# A helical minibinder against a thiol:disulfide interchange protein

The target was a thiol:disulfide interchange protein from Comamonadaceae, a type of enzyme that exchanges disulfide bonds through a pair of cysteines. The site lay around that pair, where the start of a helix and neighbouring loops presented aromatic rings, isoleucines, arginines and exposed backbone.

Target sequence: MHQALAARRRVLTLSGAALLAANAPFGAAHAQSTAAQDTTWKKLEAASWIRDGQASAPQIVYVITDPNCIWCHRFWEAARPWVAAGKVQVRHLLVGIIRPDSPRKAATILNSKDPAAAIEQNEKAFGNGGIFPSGAVNESAKRKLDGNLQLMRELDFRGTPAIIFKNRAGVVEKIAGFPRSERMEAVMGER

Starting binder sequence: PNFEGLSEEERRDVREKIEEAEELYEKAKRAIEEDNEFEAKLYSQQLYNKINYLESTYGDNKEVRELMKEFMKDLFELADEFFEHFRRRQ

In silico complex, binder last:
């Protein structure tokens, strides 16, 4: 039943054109000043995140993530070798913006007795719709989700995944979207 | 497929949504092949959402369930291809 595929092109509208890169020199840094980097990192440390991996893992990677985000899921899968080796801990800042049930799925995770296990449950079931959203978004979960969404906007991210890490020089870097493979070792370190 | 057990109105909705899913698949495939991260993210996500809508709304119908499994498999194969493509460009 795929015979009609090639004939049905549609015009898809929409482009966010408003980026100010046109006024910057070629190769202008997207890196923040040292003071802004310190502020960014402190805000992430204080945010509502769930640790994926060992607390002792030396590399910390923050990801702003939605339970229904396929590229967030792909990032989670790509991170498993480093997380399993104890080299990286991923700190998940949940938001609920992609599908109508994203807030309730995220709240289900946040309200779980073991939120890290609930993230794993959602990701392992991703091809079958992810974690079932149980219960309402209570006040505690709402505050965490709202705070994470506000931080996402303050950091100038328009969507998920949004990845924040320190490179080998200790510089805070931000990546919008699923990292290209040449960037995975920069994000995570050596396999 | 005829989607036996659905009303004619439901069959029309299902077929319309399947055509939309097919279009999203082709857009995602093209975006991945062209290394266009923004469009690959957008169309893959929209396809995932459409698959879940069809499963949640019409998933009691066996033909819908089976077709949605095939779409999900195709989507993940494209996502795997995109990931491998980026890995090779280190």
């Amino acid at each position: 039943m795929h015979q009609a595929l090639a004939a049905r092109r549609r015009v898809l509208t929409l482009s966010g054109a408003a980026l100010l890169a046109a006024n910057a020199p070629f190769g202008a840094a997207h890196a923040q000043s040292t003071a802004a980097q310190d502020t960014t990192w402190k805000k992430l440390e204080a945010a509502s995140w769930i640790r994926d991996g060992q607390a002792s893992a030396p590399q910390i990677v923050y990801v702003i993530t939605d339970p229904n985000c396929i590229w967030c899921h792909r990032f989670w899968e790509a991170a498993r070798p480093w997380v399993a080796a104890g080299k990286v801990q991923v700190r998940h800042l949940l938001v609920g913006i992609i599908r109508p049930d994203s807030p309730r799925k995220a709240a289900t995770i946040l309200n779980s007795k073991d939120p890290a296990a609930a993230i794993e449950q959602n990701e392992k079931a991703f091809g079958n719709g992810g974690i079932f959203p149980s219960g309402a978004v209570n006040e505690s979960a709402k505050r965490k989700l709202d705070g994470n969404l506000q931080l996402m906007r303050e950091l100038d991210f328009r969507g998920t995944p949004a990845i924040i890490f320190k490179n080998r020089a200790g510089v805070v870097e931000k990546i919008a979207g699923f990292p290209r493979s040449e960037r995975m070792e920069a994000v995570m370190g050596e396999r | 497929p005829n989607f036996e057990g659905l009303s004619e109105e439901e069959r029309r909705d299902v077929r319309e949504k399947i055509e939309e899913a097919e279009e999203l698949y082709e857009k995602a495939k093209r975006a991945i092949e062209e290394d266009n991260e923004f469009e690959a993210k957008l169309y893959s996500q929209q396809l995932y959402n459409k698959i879940n809508y069809l499963e949640s709304t019409y998933g009691d119908n066996k033909e819908v369930r089976e077709l949605m499994k095939e779409f999900m498999k195709d989507l993940f194969e494209l996502a795997d291809e995109f990931f491998e493509h980026f890995r090779r460009r280190q």

The 90-residue binder met this surface mainly with its second and third helices. All structures were modelled, so every effect on binding is a prediction rather than a measurement. Each mutant was made from the current lead, initially the starting design, and compared with it.

## The middle of the binding face

Asn49 to Glu was predicted to weaken binding to the target. The binder's Asn49 had rested against the target's Arg99 and hydrogen-bonded to it through its own backbone. A carboxylate beside an arginine might look attractive, but the mutant could not be placed reliably, leaving no evidence of a salt bridge.

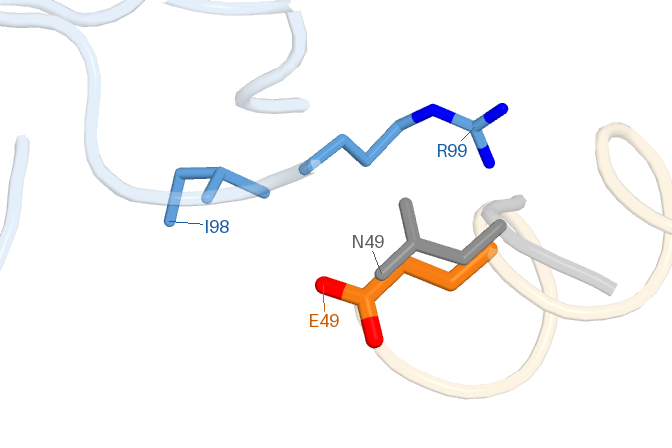
Asn49 to Glu near the target's Ile98 and Arg99, with the old side chain gray, the new one orange and target residues blue. These views use one predicted model apiece and draw its polar contacts as dashes; the discussion ignores those that don't recur across predictions.

With Tyr43 to Glu and Leu75 to Pro together, the modelled interaction suffered badly. The binder's Tyr43 had made no consistent contact, whereas its Leu75 had leaned on the target's Ile70. The mutant had no dependable binding mode. Proline lacks the amide hydrogen a helix needs and may have distorted helix 3, although neither mutation was examined alone.

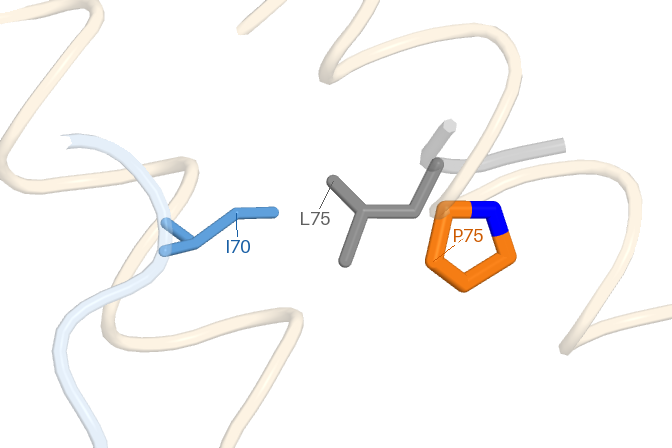
Leu75 to Pro, overlaid on the earlier pose beside the target's Ile70.

The Gln45 to Tyr mutant's predicted affinity sank far below that of the current lead. The binder's Gln45 had hydrogen-bonded to the backbone of the target's Asn68 and Ile70 while lying against Ile70 and Ile98. No convincing complex formed with tyrosine, whose rigid ring probably could not fit where the slender amide had reached.

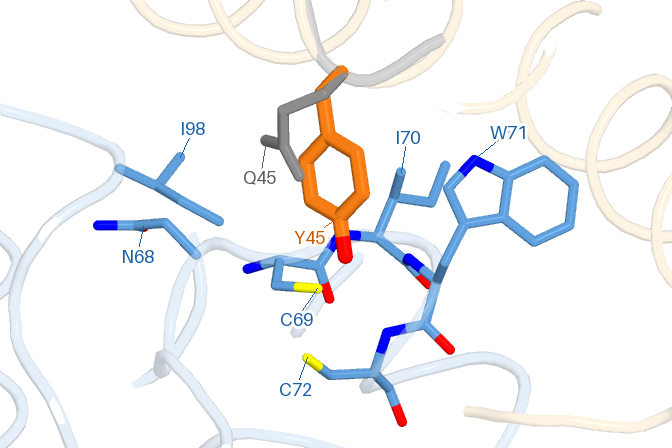
Gln45 to Tyr, overlaid on the earlier pose among the target's Asn68, Ile70, Trp71 and Ile98.

Asn49 to Gln made the binder far inferior to the current lead in computed binding. The amide was preserved, yet the binder's placement, including its contact with the target's Arg99, became uncertain. Glutamine and glutamate are both a methylene longer than asparagine, which suggested that length mattered here.

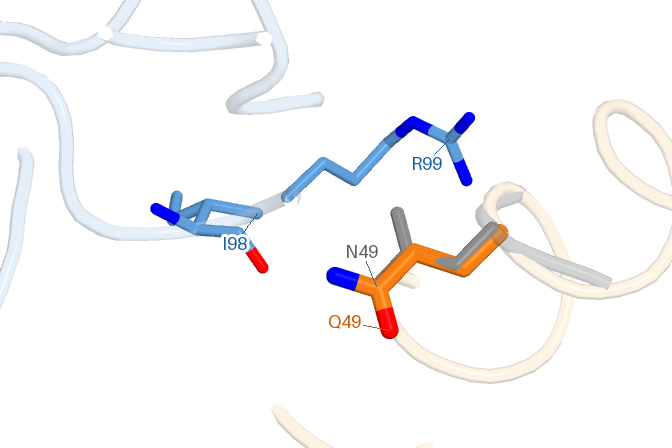
Asn49 to Gln, overlaid on the earlier pose near the target's Ile98 and Arg99.

## The end of helix 3

If tested, Arg87 to Asn was expected to come out far ahead of the current lead. Arginine had simply rested on the target's Ser181. Asparagine kept that contact and added hydrogen bonds to the serine's backbone and side chain as the binder shifted. A short amide probably suited this small polar residue, and removing a positive charge near the target's Arg180 may also have helped. This mutant became the current lead.

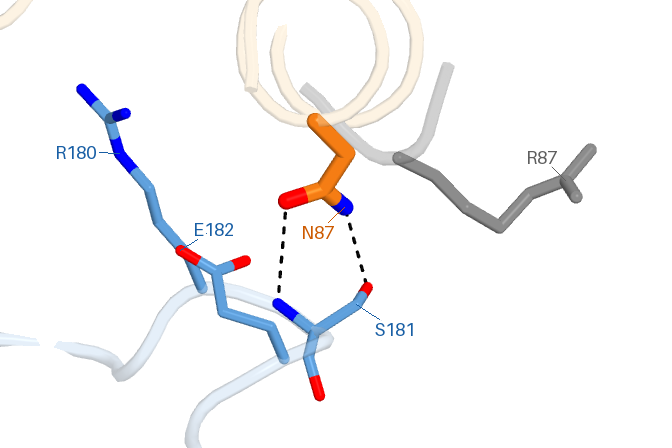
Arg87 to Asn by the target's Arg180, Ser181 and Glu182, with the old binder overlaid on the new pose.

## Helix 2 beside the target's cysteines

Gln45 to Asn was predicted to weaken binding greatly. In the current lead, the glutamine bonded to the backbone of the target's Asn68 and Ile70 and nestled against Cys69, Ile70 and Ile98. The mutant found no well-defined position, plausibly because the shorter amide could not reach that backbone.

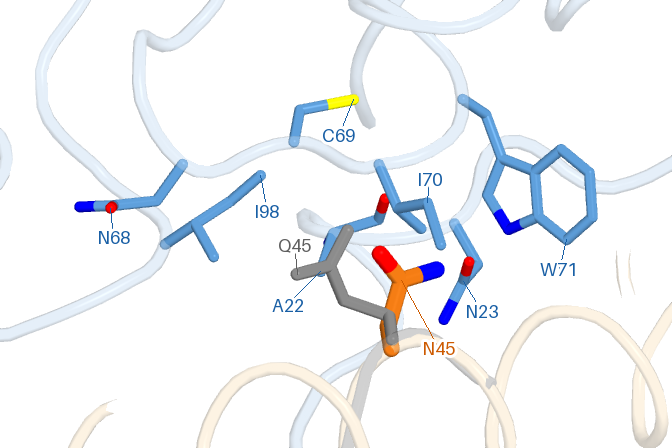
Gln45 to Asn, overlaid on the earlier pose near the target's Asn68, Cys69, Ile70 and Ile98.

The modelled interaction between the target and the Lys41 to Gln mutant suffered. Both residues lay against the target's Trp71 and hydrogen-bonded to it through their own backbone. Elsewhere, the binder's Phe76 traded the target's Ile70 for His73. That exchange or the lost charge may have mattered, but the contacts at position 41 did not explain the result.

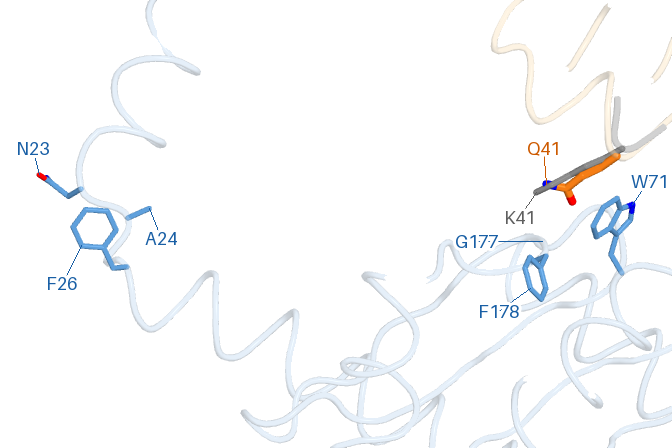
Lys41 to Gln near the target's Trp71, Gly177 and Phe178.

With Lys27 to Arg and Lys41 to Leu, predicted affinity fell far below that of the current lead. Binder position 27, in helix 1, had no lasting target contact either way. Leu41 kept the lysine's contacts with the target's Trp71, although the binder moved. The result fitted a preference for lysine at 41, but could not be assigned to either mutation.

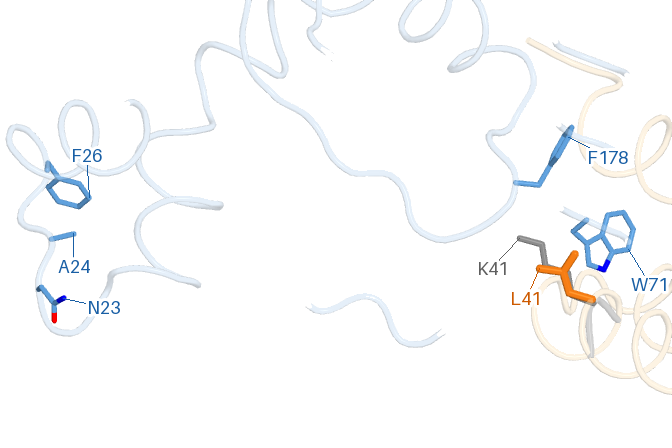
Lys41 to Leu near the target's Phe26, Trp71 and Phe178.

## Along helix 3 and its tail

Phe71 to Thr left the binder inferior to the current lead in computed binding. Neither residue consistently touched the target, so contacts offered no explanation. A small, β-branched threonine may have supported helix 3 less well than phenylalanine.

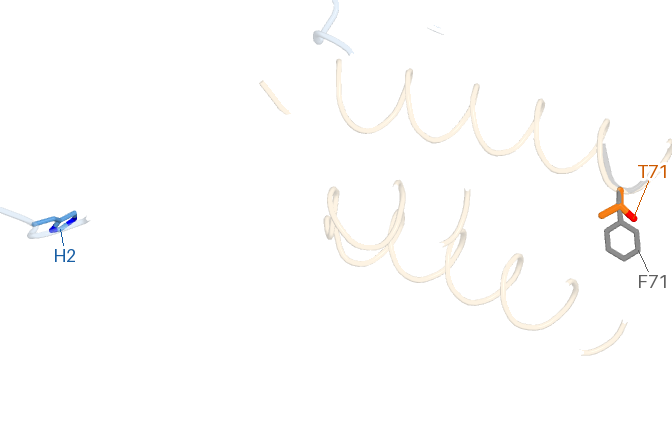
Phe71 to Thr, shown with the target's His2.

Gln90 to His was expected to finish behind the current lead in a binding test. The terminal glutamine had only grazed the target's Arg180 and Glu182, and histidine held no stable contact. The binder shifted, and its Phe76 again left the target's Ile70 for His73. This recurrence hinted that Ile70 was the more favourable partner for the ring.

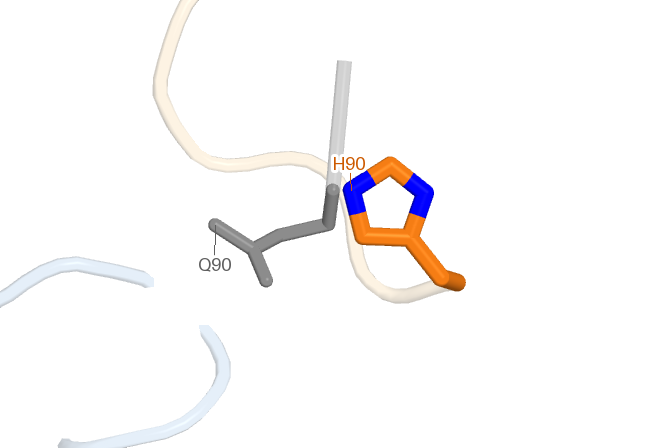
Gln90 to His, with the old binder overlaid on the new pose and no target residue close enough to draw.

Met72 to Asn sharply weakened predicted binding. The methionine had lain over the target's Gly127, and the mutant could not be positioned with confidence. Glycine leaves its backbone exposed, and a long, flexible, nonpolar side chain probably covered that surface better than a short amide.

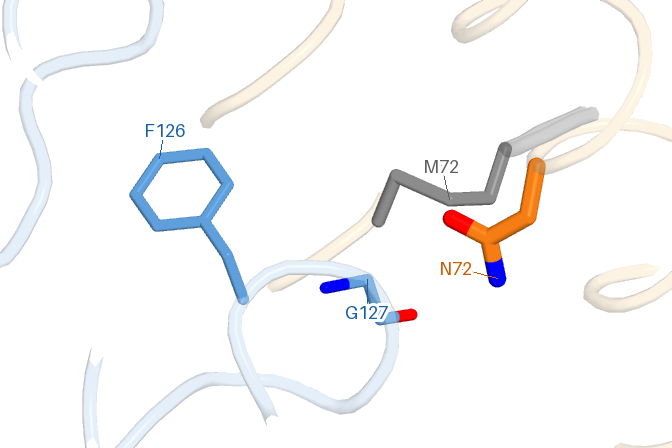
Met72 to Asn, overlaid on the earlier pose beside the target's Phe126 and Gly127.

## Helix 2 and the binder's amino terminus

When Gln45 to Tyr was made again, now alongside the binder's Asn87, the modelled interaction suffered severely. Glutamine's bonds to the target backbone at Asn68 and Ile70 gave way to an ill-defined complex. The added hydrogen bonding on helix 3 apparently could not compensate.

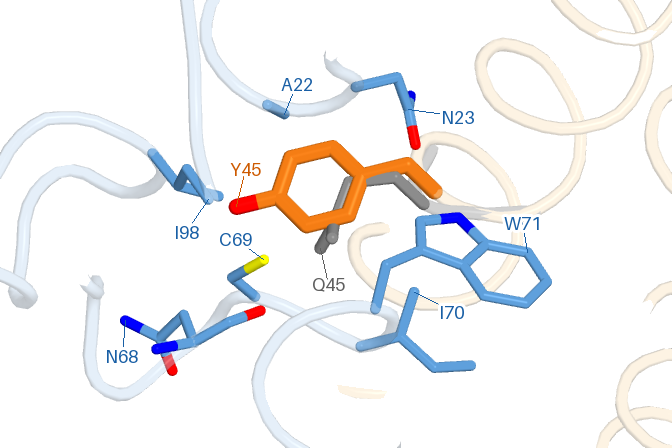
Gln45 to Tyr, overlaid on the earlier pose near the target's Asn68, Cys69, Ile70 and Trp71.

The Phe38 to Ala mutant's computed affinity dropped far below that of the current lead. The binder's Phe38 had no persistent target contact, yet without it no trustworthy placement emerged. The contacts did not account for this, though the ring may have supported the binder's fold.

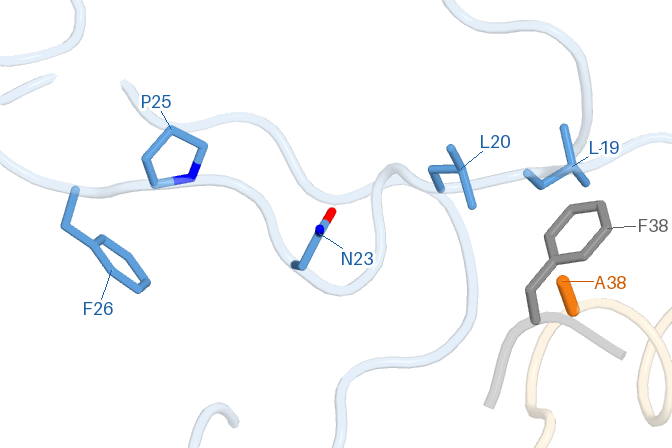
Phe38 to Ala, shown with the target's Leu19, Leu20, Pro25 and Phe26.

In predicted binding, Pro1 to Ile made the binder inferior to the current lead. Neither residue engaged the target steadily. The binder changed position, but the cause of the loss remained unclear.

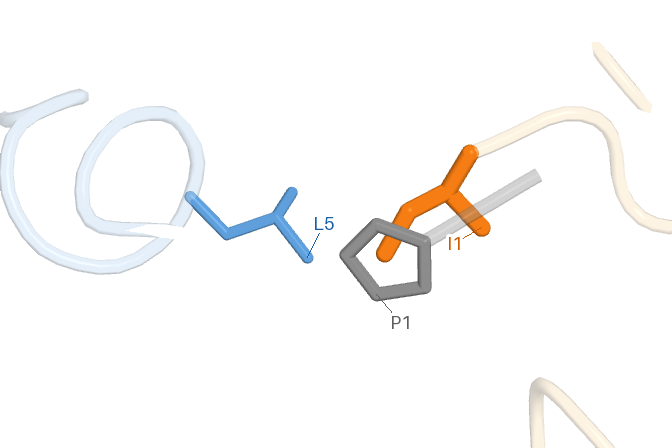
Pro1 to Ile, shown with the target's Leu5.

If tested, Gln45 to Gly was expected to fall far behind the current lead. Glycine removed the side chain that had bonded to the target's backbone and fitted against its Cys69, Ile70 and Ile98, and no reliable complex remained. It may also have loosened helix 2. With tyrosine and asparagine faring poorly too, this position seemed to need both glutamine's reach and its amide.

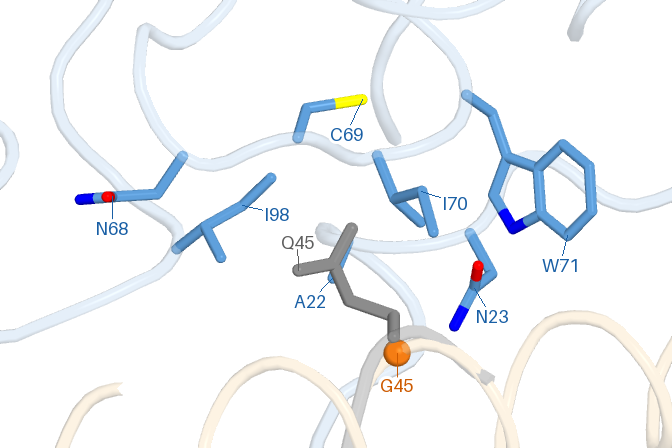
Gln45 to Gly, overlaid on the earlier pose near the target's Asn68, Cys69, Ile70 and Ile98.

## The target's Arg99 and Asn128 loops

Asn52 to Ala and Glu55 to Lys together were predicted to strengthen binding. The binder's Asn52 had only brushed the target's Arg99 and Gly129, whereas alanine settled against Arg99. Its Glu55 had lacked a regular partner, whereas lysine hydrogen-bonded to the target's Asn128. The binder shifted, and its Tyr48 lost a hydrogen bond to the backbone of the target's Phe126.

Small, helix-favouring alanine may have allowed a closer fit while lysine supplied reach, but their contributions could not be separated. Both mutations were carried forward in the current lead.

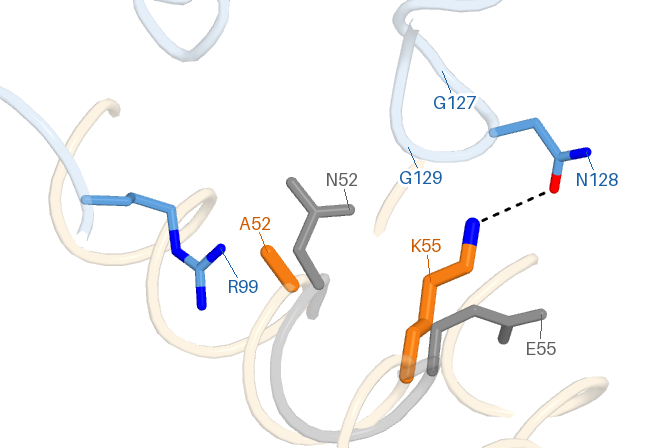
Asn52 to Ala and Glu55 to Lys near the target's Arg99, Gly127, Asn128 and Gly129.

## Around the target's Ile70 and Trp71

With Lys41 to Arg and Leu75 to Lys, the modelled interaction suffered heavily. The binder's Lys41 had by now added a hydrogen bond to the backbone of the target's Phe178 to its Trp71 contacts, and its Leu75 still met the target's Ile70. The mutant's placement was unresolved. A charge against isoleucine could have been costly, as could arginine's bulkier tip.

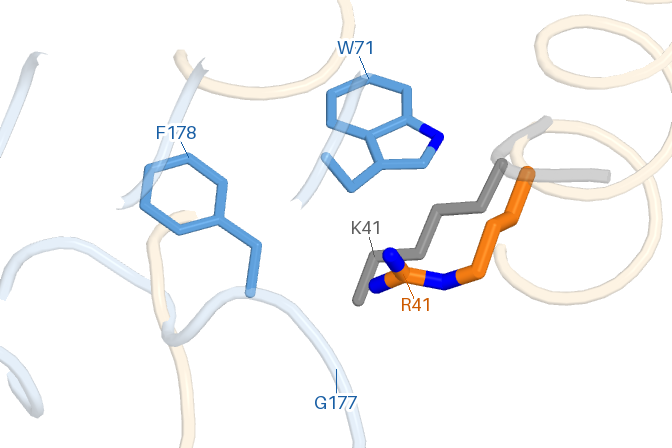
Lys41 to Arg, overlaid on the earlier pose near the target's Trp71, Gly177 and Phe178.

The Phe82 to Ile mutant's predicted affinity rose above that of the current lead. Isoleucine, like phenylalanine, sat against the target's Trp71. The binder shifted, and its Ser44 went from touching Trp71 to hydrogen-bonding with it. The smaller hydrophobic side chain may have let the helices settle more favourably around the indole. The mutation was kept.

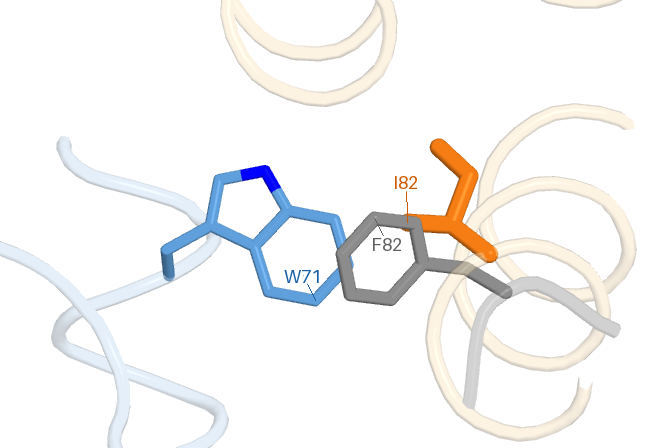
Phe82 to Ile beside the target's Trp71.

## The whole interface

The best design combined Asn52 to Ala, Glu55 to Lys, Phe82 to Ile and Arg87 to Asn. It was predicted to bind far better than the starting design, with a confidently modelled interface.

Final binder sequence: PNFEGLSEEERRDVREKIEEAEELYEKAKRAIEEDNEFEAKLYSQQLYNKIAYLKSTYGDNKEVRELMKEFMKDLFELADEIFEHFNRRQ

In this complex, the binder's Glu37 and Asp80 formed salt bridges with the target's Arg180 and Arg74, respectively. The bond from its Lys55 to the target's Asn128 was no longer among the steady contacts.

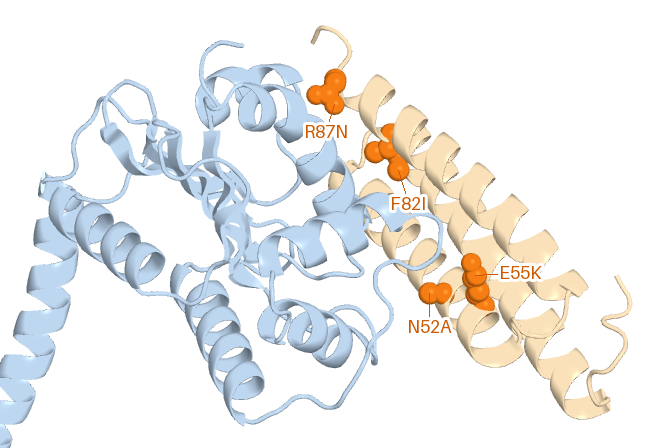
The whole final complex, with the target pale blue, the binder pale orange and side chains that differ from the start as orange spheres.

On the binder's helix 2, the predictions favoured glutamine at 45 to reach the target backbone at Asn68 and Ile70, lysine at 41 along the target's Trp71, and a short asparagine at 49 beside its Arg99. Alanine at 52 and lysine at 55 were favoured as a pair.

On helix 3, they favoured nonpolar side chains, with methionine at 72 over the target's Gly127, isoleucine at 82 against its Trp71 and, judging only from double mutants, leucine at 75 against its Ile70. Position 87 did better with a short amide bonding to the target's Ser181. The binder's Tyr48 and Phe76 met the target's Phe126, and its Phe83 met the target's Phe178, though these rings and the salt-bridging acids were never varied.

The predictions argued against resizing the binder's Gln45, lengthening its Asn49, replacing its Lys41, or putting polar or helix-breaking residues in place of its Met72 and Leu75. They also favoured keeping the binder's Pro1, Phe38, Phe71 and Gln90, where little or no target contact did not mean that a mutation was harmless.